Student: The target is a LuxR-family two-component transcriptional regulator from Bacteroidota, possibly just one domain of it: MRTTMTKVIIIDRDLQLHQLYGSYFENAPEYELIGIYDKVSAVLYDMGRSMPDIIISEVSLSGISGLEGIEHLRKRDASIKILIMSQQSDFEIIKKAFKKGANGYLTKPVTRNRLFHALDSIQQYGAALGHDVAKMIISSFQRKPLKTFSKRENQIIEYLGQGFTYKDIAEKLFVTPSTVNFHIQNIYLKLNVNSKSEALEKLRQLEAFQLDHS

The starting design is a 69-residue minibinder: MTEEEKIKKIVIFEILAYLMIAALIGKLTKEQKARLEELYDMFEEGDPDIEKELEELVAEVQKDIAKEN

Predicted structure:
Amino acid sequence: MRTTMTKVIIIDRDLQLHQLYGSYFENAPEYELIGIYDKVSAVLYDMGRSMPDIIISEVSLSGISGLEGIEHLRKRDASIKILIMSQQSDFEIIKKAFKKGANGYLTKPVTRNRLFHALDSIQQYGAALGHDVAKMIISSFQRKPLKTFSKRENQIIEYLGQGFTYKDIAEKLFVTPSTVNFHIQNIYLKLNVNSKSEALEKLRQLEAFQLDHS
Amino acid sequence: MTEEEKIKKIVIFEILAYLMIAALIGKLTKEQKARLEELYDMFEEGDPDIEKELEELVAEVQKDIAKEN
């Protein structure tokens, strides 16, 4: 049970969103919205009187941008958690926000449930990402093509070709039979097939094609 | 999927988010980044045997960050 409320401020120049976001906090007993501002400079002016725990900021602001604001806010209090909530979904902007010290990034629109889930995640794990942002980050790591099988899937494919049962495969891989079945269903989805015999035939075709063209 | 499994998947994603941010800002070694990529593949596929490796990687990264400061 929490004994103090987490103090939150919001920086966004869209006045219609001020009303919407204010309504989100009316029934949020763990979080207190102590201010909504349209500029970073207004927040910096007020921080001598009231210190927030979390600052939620847009990127596109008049004067000091939300990205520049991260550095200014950190100079005032290094312990503040910063969540970006923005229409900006460009990866270089997202990367810059995190390099400057943001703890989370959500792309608009943000529902009440998504907002409070992100605040809880920042408080508990120090980070929050929308699923779309997470996919962009992982994609930047030069991942394998989508039709490439994972290491675990390749291990299972090998044993399937040898005629082993799900139980035998589970024992060989030190996992449960339900885990093996889970991977086999993913293999079928990647191959667009509905049965073991179809999967094995498709795999033989793919292996022969790759040898002919490599 | 049970409600317990749904909650577990949410928690796993929140921990992955921490590691993804750490990777993006240069706090993971090359080997740790490769391990994160594999964990994300396991998460996307819904592999239930992700927790031990995830916990080990988080602990390593947190320890590495503490040494830098």
């Amino acid at each position: 049970m929490r004994t103090t409320m987490t103090k939150v401020i919001i920086i966004d120049r869209d006045l219609q969103l001020h009303q919407l976001y204010g309504s989100y906090f009316e029934n949020a007993p763990e979080y207190e919205l102590i201010g909504i501002y349209d500029k970073v400079s207004a927040v910096l002016y007020d921080m001598g009187r009231s210190m927030p725990d979390i600052i939620i900021s847009e990127v596109s602001l008049s004067g000091i941008s939300g990205l520049e604001g991260i550095e200014h806010l950190r100079k005032r209090d290094a312990s503040i958690k910063i969540l970006i909530m923005s229409q900006q979904s460009d990866f270089e902007i997202i990367k810059k926000a995190f390099k400057k010290g943001a703890n989370g990034y959500l792309t608009k629109p943000v529902t009440r449930n998504r907002l409070f889930h992100a605040l809880d995640s920042i408080q508990q794990y120090g980070a929050a990402l929308g699923h779309d942002v997470a996919k962009m980050i992982i994609s930047s790591f030069q991942r394998k093509p989508l039709k490439t099988f994972s290491k675990r899937e390749n291990q299972i494919i090998e044993y399937l070709g040898q005629g082993f049962t799900y139980k035998d495969i589970a024992e060989k891989l030190f996992v449960t039979p339900s885990t093996v079945n889970f991977h086999i269903q993913n293999i079928y989805l990647k191959l667009n097939v509905n049965s073991k015999s179809e999967a094995l035939e498709k795999l033989r075709q793919l292996e022969a094609f790759q040898l002919d063209h490599s | 999927m049970t409600e317990e499994e749904k909650i577990k998947k949410i928690v796993i994603f929140e921990i992955l988010a921490y590691l993804m941010i750490a990777a993006l800002i240069g706090k993971l070694t090359k080997e740790q980044k490769a391990r994160l990529e594999e964990l994300y593949d396991m998460f996307e596929e819904g592999d239930p045997d992700i927790e031990k490796e995830l916990e080990e990687l988080v602990a390593e990264v947190q320890k590495d960050i503490a040494k830098e400061n």

Where does it sit?

Tutor: On target helices and loops between Phe91 and Gln142. Residues numbered up to 69 here are the binder's, and higher ones are the target's. All structures and binding effects we discuss are computed, not measured.

Student: What does phenylalanine in place of Glu14, in the binder's first helix, do?

Tutor: It is predicted to be tolerated, without gain, so the parent sequence stays. Glu14 hydrogen-bonds to target His117 and rests against Ser121 and Tyr125. The ring loses that bond but adds Asp120 and Gln124, so packing may compensate.

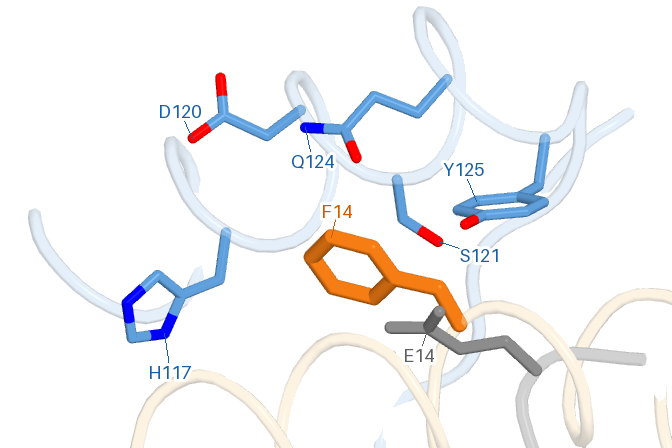
Phenylalanine in place of Glu14 near target His117, Ser121 and Tyr125, with the old side chain gray, the new orange and target residues blue. Throughout, dashed lines are the polar contacts of just the one model drawn; the discussion ignores those that don't recur across predictions.

Student: And tyrosine in place of Ala17?

Tutor: That is predicted to weaken binding greatly. Ala17 lies against target Leu129, and with tyrosine no reliable binding arrangement emerges. There is probably no room for a ring.

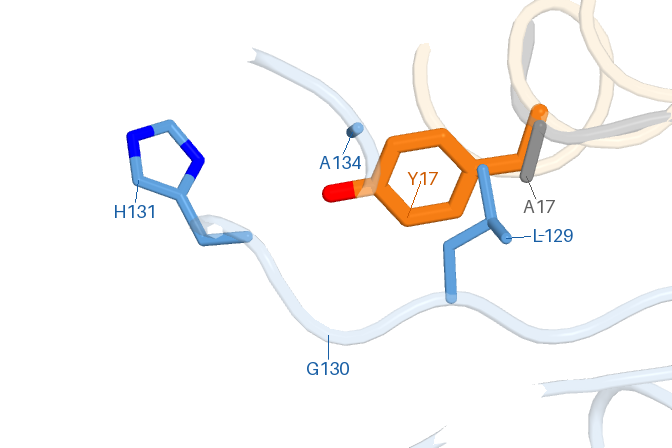
Tyrosine in place of Ala17 near target Leu129 and Ala134.

Student: What about tryptophan in place of Phe13, alanine in place of Ile21, isoleucine in place of Leu24 and serine in place of Glu38?

Tutor: This candidate is far inferior by the score. The binder shifts. Tryptophan keeps target His131 and Ala134, but position 21 loses Ala127 and Leu129, and position 24 loses Phe91. Thinner hydrophobic packing is a plausible cause, though no edit is isolated.

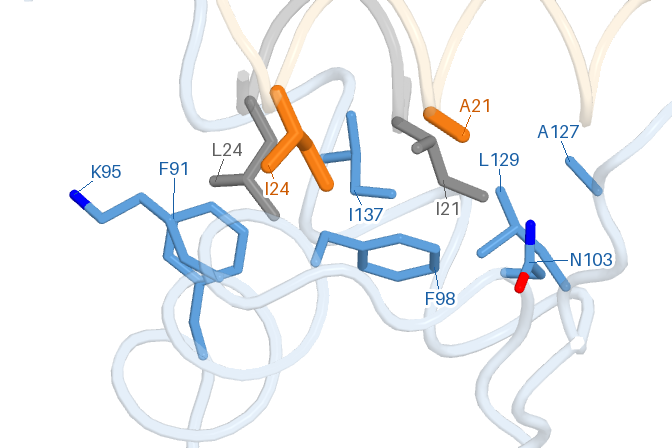
Isoleucine in place of Leu24 and alanine in place of Ile21 near target Phe91, Phe98 and Leu129.

Student: Glycine in place of Glu14?

Tutor: It is predicted to strengthen binding, and this becomes the parent sequence. The His117 bond disappears and glycine only grazes Ser121 and Tyr125, but binder Ala17 gains target Ala127 and Ala128. Removing the side chain may let the helix settle against that loop, although phenylalanine shows that bulk can be accommodated at 14.

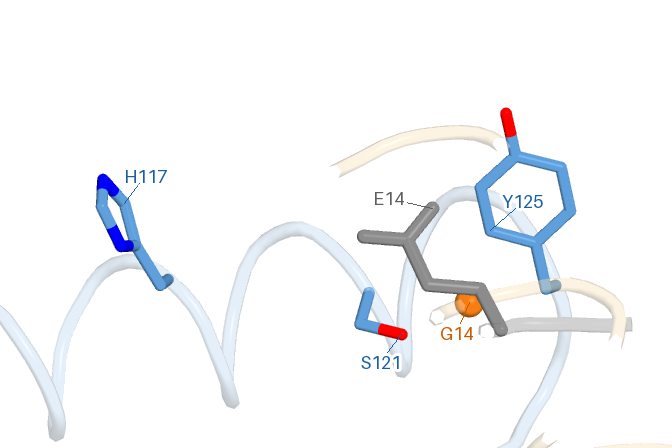
Glycine in place of Glu14 near target His117, Ser121 and Tyr125.

Student: Serine in place of Val11, tyrosine in place of Phe13, valine in place of Ala17 and glutamine in place of Lys33?

Tutor: Together they are predicted to be very damaging. Tyr13 only brushes His131 and Ala134, where phenylalanine packs, and binder Met20 loses target Ile137. Valine keeps alanine's partners, but its branched side chain may push the helix outward.

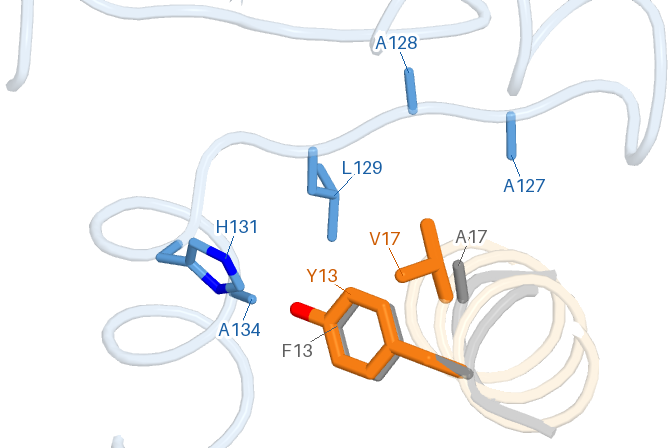
Valine in place of Ala17 and tyrosine in place of Phe13 near target Leu129, His131 and Ala134.

Student: Aspartate in place of Ile10, with isoleucine in place of Lys33 and glutamine in place of Ala34 in the second helix?

Tutor: The candidate is superior by the score, and all three edits carry forward. Ile10 has no lasting contact, whereas aspartate hydrogen-bonds to target His117. Ile33 meets Phe141 as lysine does, offering the ring a wholly nonpolar partner. Position 34 stays clear of the target. Either the bond or the packing could explain the gain.

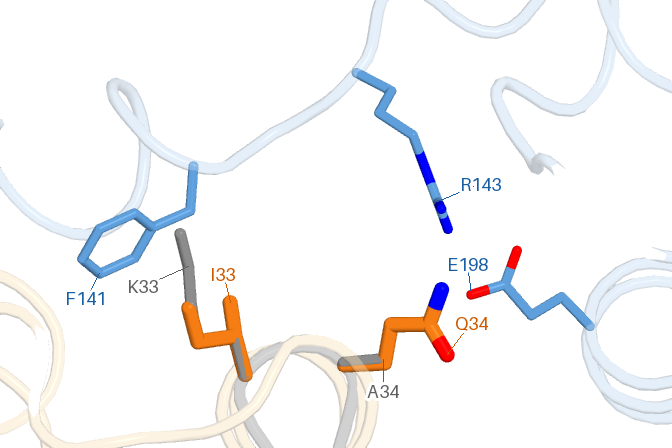
Isoleucine in place of Lys33 and glutamine in place of Ala34 near target Phe141 and Arg143.

Student: Leucine in place of Phe13, glutamine in place of Ile25 and methionine in place of Leu36?

Tutor: Binding is predicted to weaken. Gln25 trades packing on target Phe98 for a hydrogen bond to its backbone, and Met36 reaches Phe141. However, position 13 loses Ala134 and binder Leu24 loses Phe91, which may outweigh those additions.

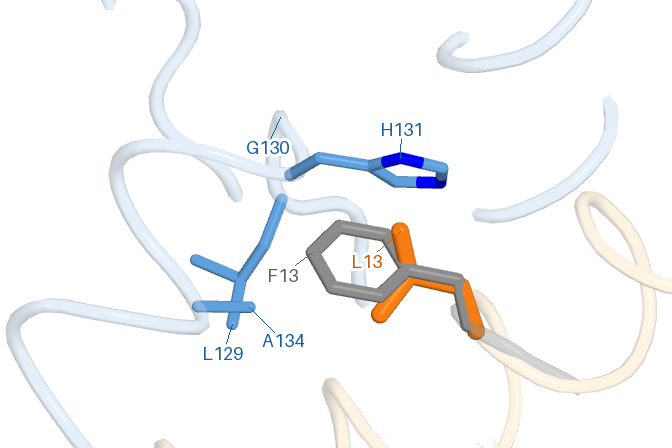
Leucine in place of Phe13 near target His131 and Ala134.

Student: Glycine in place of Ala17, phenylalanine in place of Tyr18, glutamate in place of Ile21 and valine in place of Ile33?

Tutor: By the score, that is much inferior. The binder moves, Phe18 reaches target Phe98, Gly17 makes only glancing contact and position 33 leaves Phe141. Glu21 loses Ala127 and Leu129 and puts a charge against Phe98 and Ile137, which is probably costly among such nonpolar neighbours.

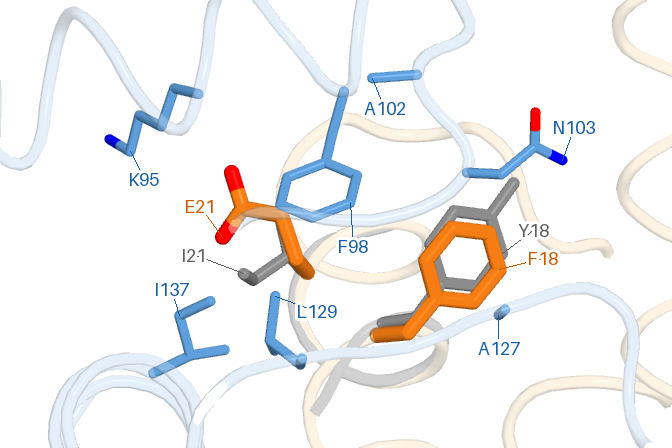
Glutamate in place of Ile21 and phenylalanine in place of Tyr18 near target Phe98, Ala127 and Ile137.

Student: Glutamate in place of Asp10, lysine in place of Ala17 and glutamate in place of Lys30?

Tutor: This set is predicted to weaken binding sharply. Position 10 loses its His117 bond, and position 30 remains out of contact. Lys17 still meets Ala128 and Leu129, but the binder shifts, perhaps to make room for a long, charged side chain.

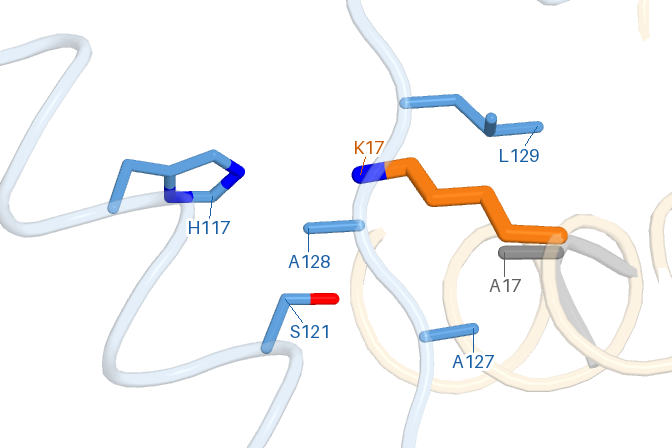
Lysine in place of Ala17 near target Ala128 and Leu129.

Student: Methionine in place of each of Phe13, Glu37 and Glu44?

Tutor: The candidate is about level by the score and is not kept. Position 13 lets go of His131 and Ala134. Met37 packs against Phe141 and Gln142, giving up glutamate's hydrogen bond to the Gln142 backbone, while position 44 stays marginal. Gains and losses may cancel.

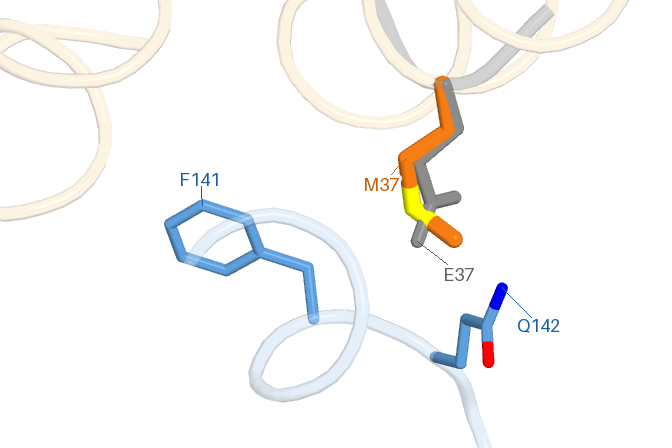
Methionine in place of Glu37 near target Phe141 and Gln142.

Student: Valine in place of Ile25?

Tutor: It is predicted to be tolerated, leaving the parent sequence unchanged. Valine keeps target Phe98 and also touches Lys99, so a slightly shorter nonpolar side chain seems sufficient.

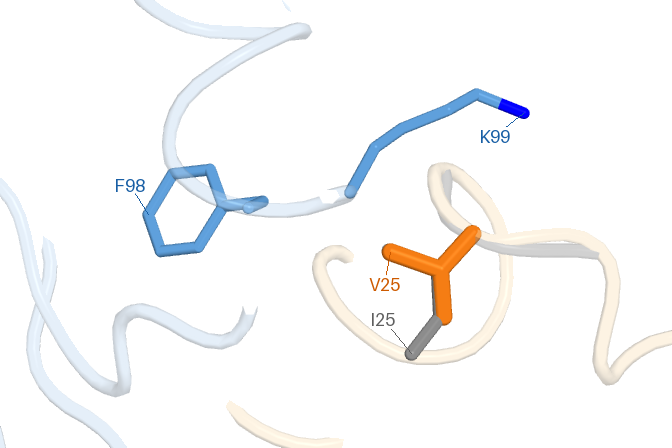
Valine in place of Ile25 near target Phe98 and Lys99.

Student: Lysine in place of Ile21, tyrosine in place of Ile25, phenylalanine in place of Leu36 and glycine in place of Glu37?

Tutor: The combination is predicted to be severely damaging. No dependable complex forms, so there are no new contacts to read. Both isoleucines normally cover target Phe98, and a charge and a large ring may disrupt that patch. Glycine also removes a side chain lying against Phe141.

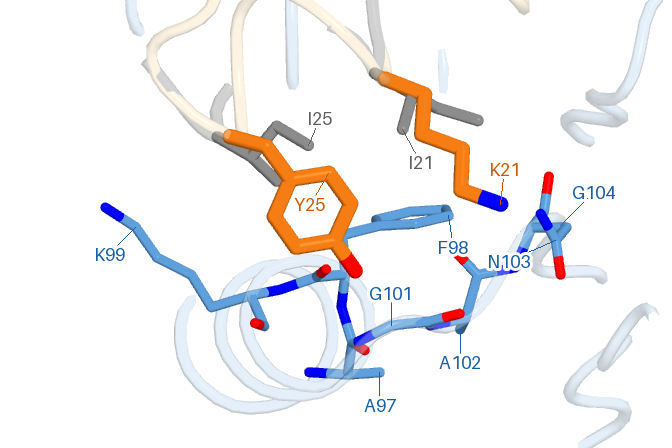
Lysine in place of Ile21 and tyrosine in place of Ile25, overlaid on the parent's pose near target Phe98 and Lys99.

Student: Leucine in place of Asp10, lysine in place of Ala17, glutamine in place of Ile25 and aspartate in place of Glu44?

Tutor: This one is far inferior by the score. Its placement on the target is uncertain. Leucine cannot make aspartate's His117 bond, and lysine may again crowd the Leu129 loop, but the blame cannot be divided.

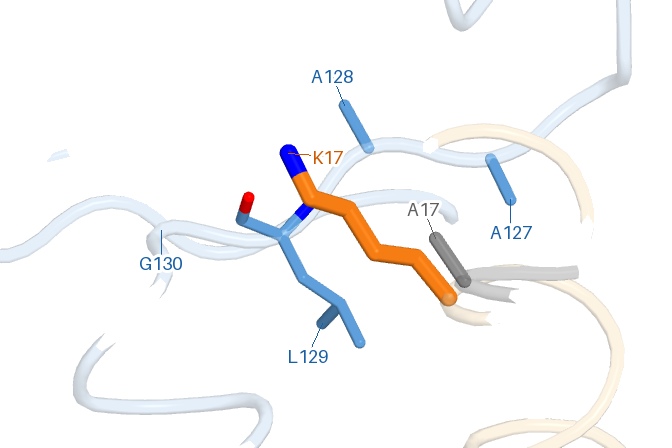
Lysine in place of Ala17, overlaid on the parent's pose near target Ala128 and Leu129.

Student: Serine in place of Ala17?

Tutor: Predicted binding is essentially unchanged, and the parent sequence stays. Serine gives up Ala128 but keeps Leu129. Compared with tyrosine, this suggests that a small side chain fits here even when polar.

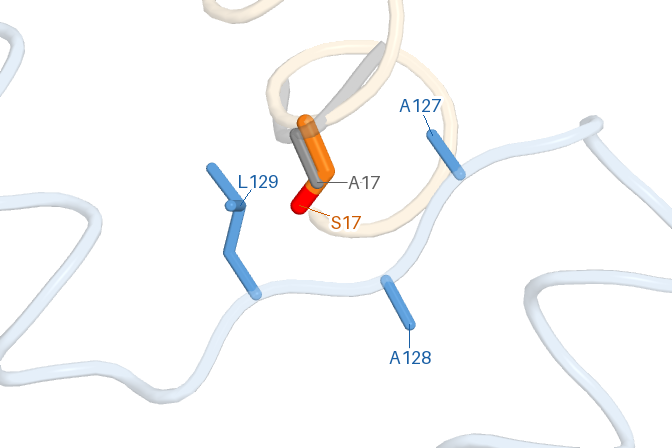
Serine in place of Ala17 near target Ala128 and Leu129.

Student: Glutamate in place of Tyr18, aspartate in place of Glu37, phenylalanine in place of Tyr40 and valine in place of Glu44?

Tutor: They are predicted to be damaging. The binder shifts, though Phe40 retains target Ile138, and positions 18 and 44 have little contact before or after. Asp37 loses Phe141 and the Gln142 bond, perhaps because it is too short.

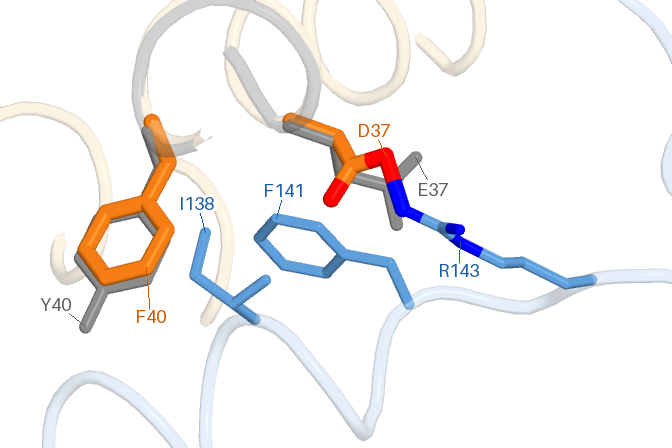
Aspartate in place of Glu37 and phenylalanine in place of Tyr40 near target Ile138 and Phe141.

Student: Serine in place of Ala17, isoleucine in place of Glu37, tyrosine in place of Phe43 and alanine in place of Glu53?

Tutor: This group is predicted to be advantageous and gives the new parent sequence. Ile37 replaces the Gln142 backbone bond with packing on Gln142 and keeps Phe141. Phe43 has no steady partner, but tyrosine's hydroxyl hydrogen-bonds to target His131. Ser17 is neutral alone and Ala53 makes no contact, so 37 and 43 are the likelier contributors.

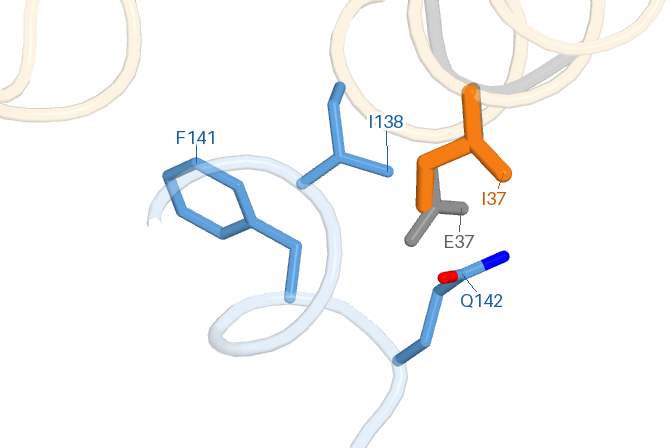
Isoleucine in place of Glu37 near target Phe141 and Gln142.

Student: Leucine in place of Ile15, lysine in place of Glu31 and isoleucine in place of Gly46?

Tutor: The result is inferior by the score. Leucine keeps target Tyr125, and the other positions stay out of contact, so the contacts do not explain it. Gly46 lies in a binder loop, which might need its flexibility.

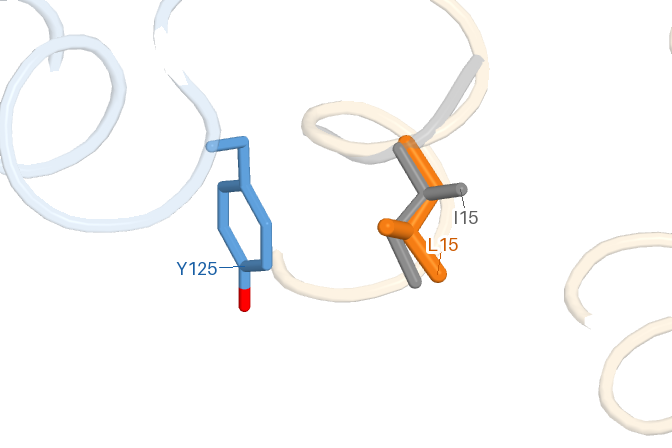
Leucine in place of Ile15 near target Tyr125.

Student: Histidine in place of Val11, aspartate in place of Gly14, threonine in place of Ser17 and valine in place of Ile25?

Tutor: These edits are predicted to weaken binding. His11 adds a hydrogen bond to target Tyr125 and Asp14 one to His117, while positions 17 and 25 keep their partners. Yet binder Met20 loses Ile137, as in the candidate with valine at 17. Branching there may disturb neighbouring packing, though neither candidate isolates it.

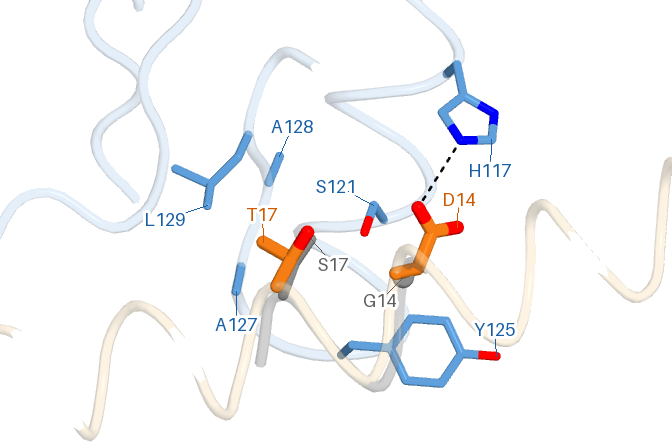
Threonine in place of Ser17 and aspartate in place of Gly14 near target His117 and Leu129.

Student: Which design is best overall?

Tutor: The current parent sequence, which is far superior to the start by the score and has a confidently predicted interface: MTEEEKIKKDVIFGILSYLMIAALIGKLTKEQIQRLIELYDMYEEGDPDIEKALEELVAEVQKDIAKEN

It carries Asp10, Gly14, Ser17, Ile33, Gln34, Ile37, Tyr43 and Ala53. The bond from Asp10 to target His117 is not among its steady contacts, so that interaction is uncertain.

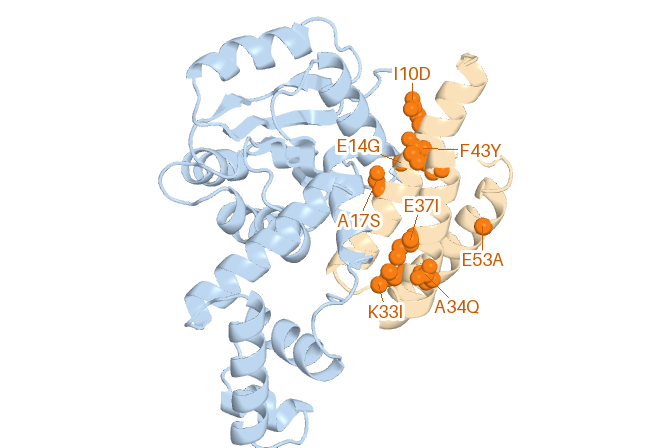
The final complex, with the target pale blue, the binder pale orange and side chains that differ from the start as orange spheres.

Student: So what does this target want from a binder?

Tutor: The predictions favor a largely nonpolar face. Binder Met20, Ile21 and Leu24 cover the patch formed by target Phe91, Phe98, Leu129, Ile137 and Ile138, with isoleucine or valine at 25 against Phe98. Val11 and Ile15 meet Tyr125, and Phe13 meets His131 and Ala134. Along the second helix, they favor isoleucines at 33 and 37 against Phe141, an aromatic ring at 40 against Ile138, and tyrosine at 43 bonding to His131, though these are only seen in combination.

They also favor glycine at 14 and alanine or serine at 17. They argue against a large side chain at 17 and, less directly, against branching there, shrinking or charging 21, or adding hydrogen bonds at the expense of hydrophobic packing.